# One Nanobody, One Glutaredoxin Domain: A Walk Through the Mutants

The target is a glutaredoxin domain-containing protein from Prymnesiophyceae, and the binder is a nanobody (VHH).

Target sequence: MTWALLGLLVGSSHALHVSHVPHRFTPRSTRCGAPLLTASPTNLEETISQTVSKDQVVIWSKSWCPYSAQVKALFDDMSQPWTAIELDERDDGEQLQVALLAMTQQRTVPNVFIAGRHLITKDLCDLRDTPQPARSAKLDKWLLEGPPPPTAM

Starting nanobody: EVQLQASGGGFVQPGGSLRLSCAASGATSGDADGGWFRQAPGKEREFVSAIFNLPGVTHYYADSVKGRFTISRDNSKNTVYLQMNSLRAEDTATYYCAWFERDDGGVEPAYWGQGTQVTVSS

Predicted complex (target, then binder):
């Protein structure tokens, strides 16, 4: 039974910013003639920026994603607290993901921010593949200085 | 280009069973990562189940369907199946299959089939 793990995601209960998410009328299926919602309202980008600035590690996630689960376990192994936003459990999840794509150039999950800065997938994978104690040392540096900016923006 | 054909929907009484199929055609990698989502009228699309070709082969289910639905695949036919047992009225929805694309450390549904209707009513 994993109910205790759901309780550890308390930070998501304070994300009341969903109340100013713009209305969408377009069907969410892309195959039946309507694309996923493509608009990325400016207030969602502000919501993302505020969310990622509140905690040192923020993981934009989907509850069914095995890579998101591996990243959560990775930070647990380093005793690093994290906050996850489960996009598939929110009414505005697709719109948030479009905004994340615009801000980070990454459409996939997990989409990770450390110290308020986007951690590109390559650097996340490099962290995972780095053995201890160097892994924790690299994370400690990123917690203080932020991860390096993407090289191909 | 990958094209997905979903089939197997229909009308069934509560407690009944249906089996959905999602066949992929076109240029595929052969290691299918596929899944099912559903959308009831007036509701957001929600995750139902996925199967990933990862070490140890990983099957995922939404809490609402655990124990009743089983996802499986036949890689020789590039097909993913959803066996739906003990169906309930709340399972009524249009069911969409999806194929996932991966990058180095993440995943996203990239290809979607046309929906197949499942109606559970007495």
């Amino acid at each position: 039974m994993t109910w205790a793990l759901l309780g550890l995601l308390v930070g998501s209960s304070h994300a009341l910013h969903v109340s100013h998410v713009p209305h969408r009328f377009t069907p969410r299926s892309t195959r039946c003639g309507a694309p996923l919602l493509t608009a990325s309202p400016t207030n969602l980008e502000e919501t993302i920026s505020q969310t990622v600035s509140k905690d040192q590690v923020v993981i934009w996630s989907k509850s069914w994603c095995p890579y998101s689960a591996q990243v959560k376990a990775l930070f647990d192994d380093m005793s690093q607290p994290w906050t996850a936003i489960e996009l598939d459990e929110r009414d505005d999840g697709e719109q948030l993901q479009v905004a994340l794509l615009a801000m980070t150039q990454q459409r996939t999950v997990p989409n990770v921010f450390i110290a308020g800065r986007h951690l590109i997938t390559k650097d996340l994978c490099d962290l995972r593949d780095t053995p201890q104690p160097a892994r924790s040392a690299k994370l400690d540096k990123w917690l203080l200085e932020g991860p390096p900016p993407p090289t191909a923006m | 280009e990958v094209q997905l054909q979903a089939s197997g929907g229909g009308f069934v009484q509560p407690g009944g069973s249906l089996r959905l199929s999602c066949a992929a055609s076109g240029a595929t990698s052969g290691d299918a990562d596929g899944g099912w989502f559903r959308q009831a009228p007036g509701k957001e699309r929600e995750f139902v189940s996925a199967i990933f070709n990862l070490p140890g082969v990983t099957h995922y289910y939404a809490d609402s369907v655990k124990g009743r639905f089983t996802i499986s695949r036949d890689n020789s036919k590039n097909t993913v199946y959803l066996q739906m047992n003990s169906l309930r009225a709340e399972d009524t929805a249009t069911y969409y299959c999806a194929w996932f694309e991966r990058d180095d450390g993440g995943v996203e549904p990239a290809y979607w089939g046309q929906g197949t209707q499942v109606t559970v009513s007495s």

Everything said here about structure and binding comes from computation; none of it has been measured in a laboratory. Residues are numbered sequentially along each chain, so the nanobody's numbers don't follow an antibody scheme.

## G105D

Does G105D give this nanobody better affinity for the target than the template, here the starting design, has? No, the predicted affinity is much poorer, and the template stays as it is.

G105 sits in CDR3, the long loop that does much of the work at this interface. With no side chain, it only grazes the target's Y67, V109, P110, T121 and C125. With aspartate there, the model no longer settles on a dependable placement for the binder, so there are no new contacts to read. A likely reason is that the edit pushes a negative charge into a largely uncharged patch of the target.

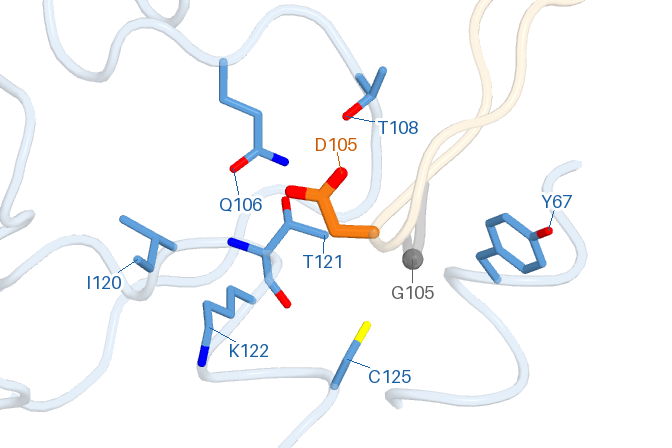
G105D, with the mutant laid onto the earlier design's pose: old side chain in gray, new one in orange, and target residues including Y67, T121, K122 and C125 in blue. Only one of the repeated predictions is pictured each time, with dashes for its possible hydrogen bonds; the discussion ignores those that don't recur across predictions.

## G106R and V107P

Are G106R and V107P, made together, likely to strengthen binding? No, the pair probably weakens it severely, and neither edit is kept.

Both positions are in CDR3. In the template, G106 lightly touches the target's Y67, T108, V109 and P110. Its neighbour V107 packs against C65 and Y67, and its backbone hydrogen-bonds with the backbone of the target's V109. The double mutant has no reliable modelled pose. Proline is a rigid residue that may well disturb that backbone pairing, but arginine arrives at the same time, so the blame can't be divided.

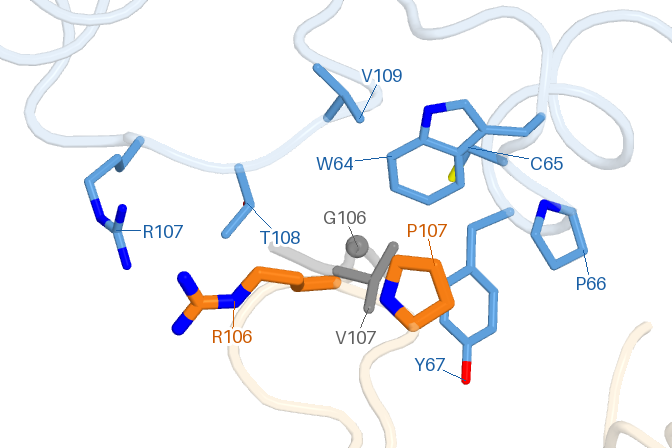
G106R and V107P, drawn with the target's W64, C65, Y67, T108 and V109.

## L54I and E108T

Could you give a verdict on L54I plus E108T: a help, a hindrance, or neither for binding the target? A help, by prediction, and both edits go into the template.

L54, in CDR2, packs on the target's P66 and Y67, and isoleucine keeps both contacts. The change at 108, in CDR3, is more drastic. E108 forms a salt bridge with the target's K62, hydrogen-bonds to Q97 and packs on T108. The binder's new T108 gives up the first two and packs on the target's R107 and T108 instead.

The pose also shifts: the binder's D103 now packs on the target's T121, while Y60 loses its packing on W64. The contacts alone don't explain why losing a salt bridge comes with a better prediction, and the two edits aren't separated.

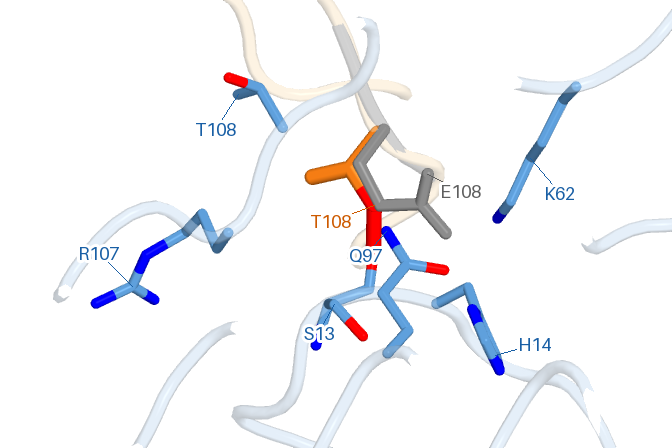
E108T, with the old binder laid onto the new pose, beside the target's K62, Q97, R107 and T108.

## R102S and G105N

Does the mutant carrying R102S and G105N outperform the template at binding? No, it is predicted to underperform badly, and the template is unchanged.

R102, in CDR3, packs on the target's Y67; the much shorter S102 only just reaches it. N105 does more than the glycine it replaces, packing on the target's L124 and C125. Elsewhere the shifted pose costs contacts: D103 no longer packs on the target's T121, and the binder's T108 no longer packs on R107. The new contacts at 105 evidently don't make up for the rest. One plausible factor is that serine lacks both arginine's length and its positive charge, though the edits were only tried together.

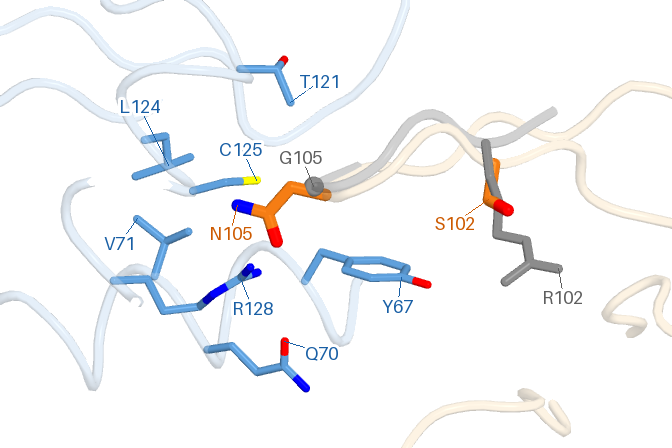
R102S and G105N, shown near the target's Y67, T121, L124 and C125.

## R102K

Does R102K compromise binding? It doesn't; the model expects it to strengthen binding, and K102 joins the template.

This edit stands alone, so the gain belongs to it. Lysine keeps the positive charge of arginine on a differently shaped side chain. Oddly, the visible contact gets thinner: R102 packs on the target's Y67, whereas K102 makes only slight contact with it. The pose shifts a little too, but no listed contact accounts for the improvement. The safe reading is that lysine is favored here for reasons the contacts don't show.

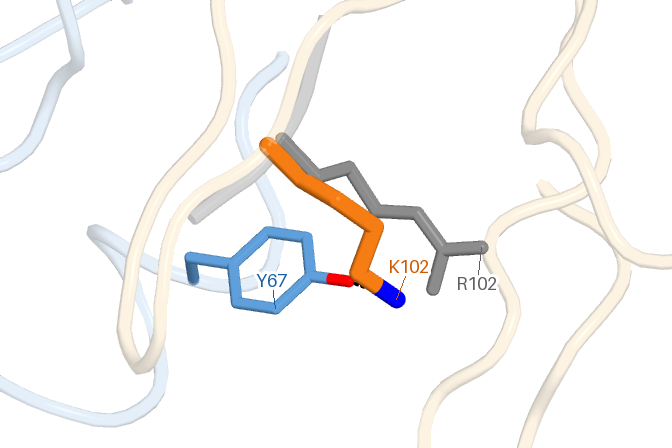
R102K, facing the target's Y67.

## G106A and V107I

Do G106A and V107I give the nanobody better affinity than the template has? No, the predicted affinity is far poorer, and both edits are dropped.

Locally, little seems wrong. A106 packs on the target's T108, which glycine only brushed. I107 keeps what V107 had: packing on the target's Y67 and the backbone-to-backbone hydrogen bond with V109. The damage appears at a neighbour, as D103 loses both its hydrogen bond to the target's T108 and its packing there. Perhaps even a methyl group at 106 takes up room that D103 needs, but this pair can't show which edit is responsible.

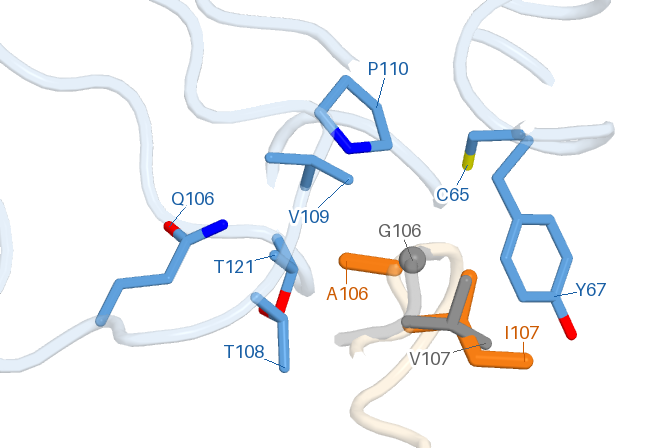
G106A and V107I, with the old binder laid onto the new pose, near the target's Y67, T108, V109 and T121.

## F52R

Is F52R likely to strengthen binding? No, it probably weakens it a great deal, and F52 stays in the template.

F52 is in CDR2, where its aromatic ring packs on the target's W64 and P66. With arginine in its place, the model finds no trustworthy pose. The likely reason is simple: the edit swaps a greasy ring for a charged, flexible chain at a spot where the target offers a tryptophan and a proline. Since this is a single edit, the predicted loss can be assigned to it.

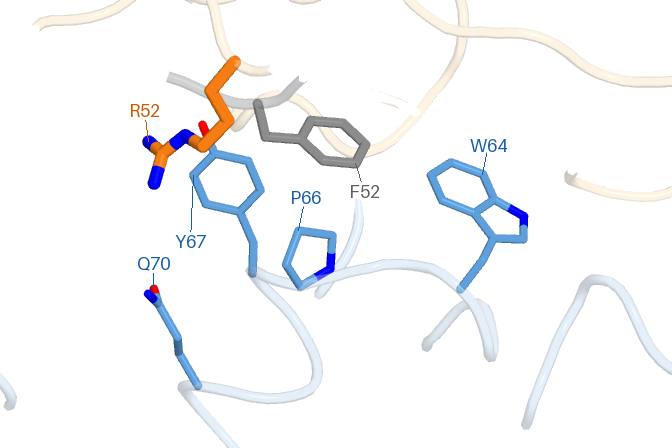
F52R, with the mutant laid onto the earlier design's pose, near the target's W64, P66 and Y67.

## F52L and P109W

What is the verdict on F52L with P109W: a help, a hindrance, or neither? A serious hindrance, according to the prediction, so the template keeps F52 and P109.

Both template residues lean on the target's W64, F52 from CDR2 and P109 from CDR3, and F52 also packs on P66. The mutant has no confidently modelled interface. Leucine is still hydrophobic, but it is smaller than phenylalanine and has no ring, while tryptophan is far bulkier than proline. Changing the packing around W64 from two sides at once may be too much, though either edit could be the main cause.

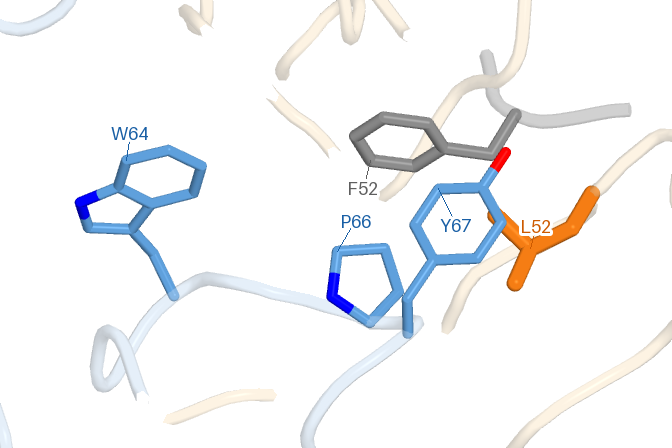
F52L, shown with the target's W64, P66 and Y67.

## G105L and V107I

Does the mutant with G105L and V107I outperform the template? Yes, it is predicted to outperform it, and both edits are carried forward.

Here position 105 gains a real side chain. Where G105 merely skims the surface, L105 packs on the target's Y67, V71, L124 and C125. I107 holds on to its predecessor's packing on Y67 and its backbone hydrogen bond with V109. Next door, the binder's D104 now packs on the target's T121 and K122. A fair inference is that leucine suits this mostly hydrophobic patch, although V107I may contribute to the gain as well.

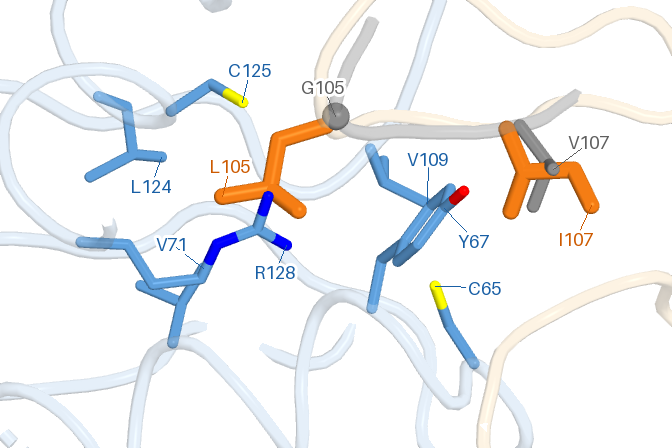
G105L and V107I, drawn with the target's Y67, V71, V109, L124 and C125.

## T58L and G106A

Do T58L and G106A together compromise binding? Yes, binding is predicted to be compromised, and the template keeps T58 and G106.

Position 58, in CDR2, has no steady contact with the target, either as threonine or as leucine. At 106, alanine packs on the target's T108. There are other apparent gains: D104 hydrogen-bonds to the target's T121 and to the backbone of K122, and L105 packs on R128. Against these, D103 loses its hydrogen bond to the target's T108 and its packing on both T108 and T121. Those losses may outweigh the gains, but the pair leaves open which edit matters.

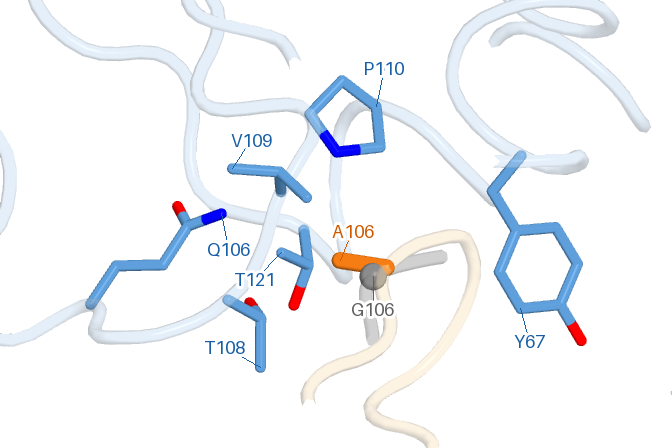
G106A, shown near the target's Y67, T108, V109 and T121.

## I107W and P109R

Does combining I107W with P109R give better affinity than the template has? No, the predicted affinity is much poorer, and neither edit is adopted.

In the template, I107 packs on the target's Y67 and shares a backbone hydrogen bond with V109, while P109 packs on W64. The model can't place the double mutant with any assurance. Tryptophan is much larger than isoleucine, and arginine puts a charge where a compact, uncharged residue met an aromatic one. Either change could plausibly hurt, and nothing here separates them.

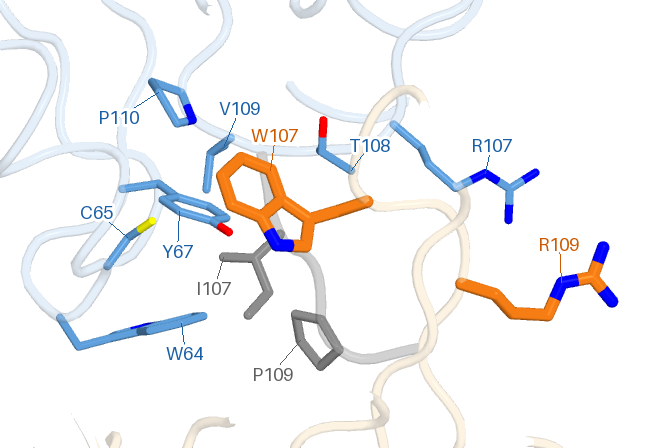
I107W and P109R, with the mutant laid onto the earlier design's pose, near the target's W64, Y67, T108 and V109.

## G106A

Is G106A, now on its own, likely to strengthen binding? No, it probably weakens it, and G106 remains.

This single edit clarifies the earlier pairs. A106 again packs on the target's T108, and L105 again picks up R128. D103 once more loses its hydrogen bond to the target's T108 and its packing on T108 and T121. So G106A is enough by itself to bring about both the predicted loss and the D103 disruption, without T58L. The likely lesson is that a small contact gained at 106 doesn't repay what D103 gives up.

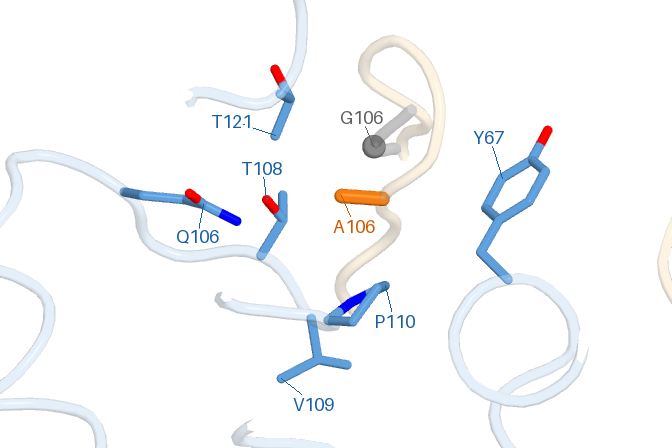
G106A as a single edit, with the target's Y67, T108, P110 and T121.

## I54K and P109L

A verdict on I54K plus P109L: help, hindrance, or neither? A strong hindrance, by prediction, and the template is left alone.

I54 packs on the target's P66 and Y67 from CDR2, and P109 packs on W64 from CDR3. With both replaced, the model offers no pose worth interpreting. Lysine's charge is a poor match for the hydrophobic contact that I54 makes, which may be part of the problem. The share due to P109L is unknown.

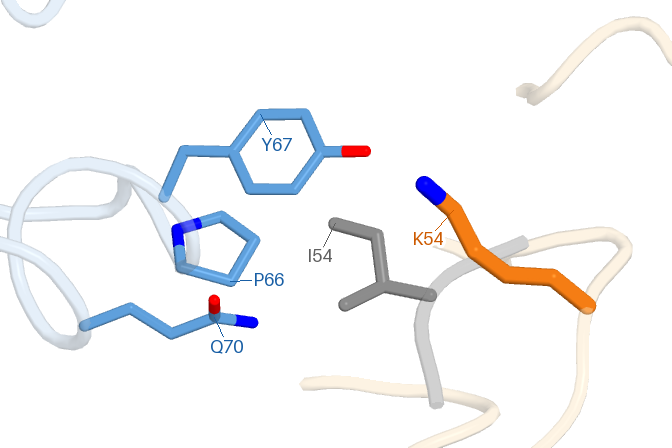
I54K, with the mutant laid onto the earlier design's pose, beside the target's P66, Y67 and Q70.

## I54W

Does the I54W mutant outperform the template? No, it is expected to underperform by a wide margin, and I54 stays.

This edit keeps the position hydrophobic, yet the modelled pose still becomes unreliable. Since greasiness is retained, size is the natural suspect: tryptophan is much bulkier than isoleucine, and the space beside the target's P66 and Y67 may not accommodate it. That remains an inference, as there is no dependable pose in which to see a clash.

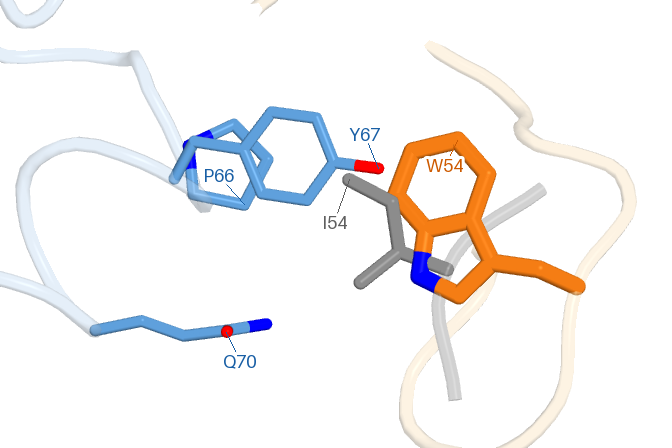
I54W, with the mutant laid onto the earlier design's pose, near the target's P66, Y67 and Q70.

## G106E

Does G106E compromise binding? Yes, binding is predicted to be badly compromised, and the template keeps its glycine.

On paper, the edit looks productive. E106 hydrogen-bonds to the target's T108 and packs on T108 and T121, while D104 gains a salt bridge with R128. But D103 again loses its hydrogen bond to the target's T108 and its packing on T108 and T121. As with alanine, a side chain at 106 seems to displace D103's contacts, and the new ones don't compensate.

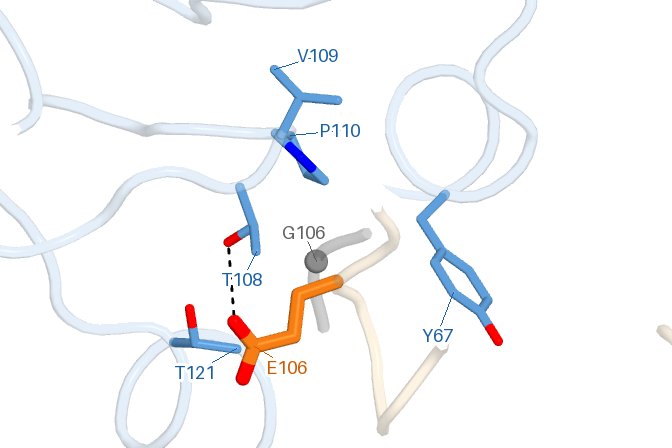
G106E, drawn with the target's Y67, T108, V109 and T121.

## The design that remains

The best design is the template as it now stands, with L54I, R102K, G105L, V107I and E108T. It is predicted to bind far better than the starting nanobody, with a confidently modelled interface.

Final nanobody: EVQLQASGGGFVQPGGSLRLSCAASGATSGDADGGWFRQAPGKEREFVSAIFNIPGVTHYYADSVKGRFTISRDNSKNTVYLQMNSLRAEDTATYYCAWFEKDDLGITPAYWGQGTQVTVSS

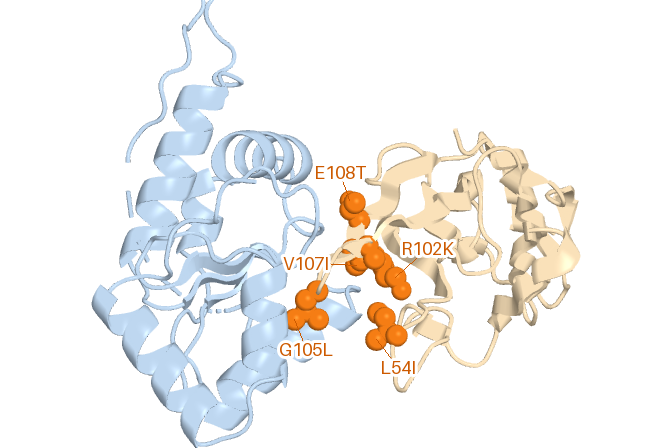
The whole final complex, with the target in pale blue, the binder in pale orange and the side chains that differ from the start as orange spheres.

## What this target wants from a binder

The predictions favor a hydrophobic grip on the target's W64, P66 and Y67. F37, F47, F52, F100 and P109 all pack on W64. Keep F52 aromatic: arginine alone does great harm, and leucine fails alongside P109W. Proline looks the safer choice at 109, though its tryptophan, arginine and leucine replacements were never tested alone.

At 54, the predictions favor a mid-sized aliphatic side chain. Isoleucine arrives in a successful pair, tryptophan alone fares very badly, and lysine fails in company.

In CDR3, lysine is preferred to arginine at 102, and serine appears only in a failed pair. Position 105 seems to want a hydrophobic side chain such as leucine, though its success is shared with V107I; aspartate alone is strongly disfavored. At 107, valine and isoleucine both keep the backbone hydrogen bond with the target's V109, while proline and tryptophan appear only in failed pairs.

Leave 106 as glycine. Alanine and glutamate each hurt on their own, and both cost D103 its contacts with the target's T108 and T121. Protecting D103 matters more than filling the gap beside it.

Finally, don't judge an edit by its contact list alone. Threonine at 108 comes with a better prediction despite a lost salt bridge, albeit alongside L54I. One open question is the binder's E44, which sits close to the target's D91 with the same charge and was never varied.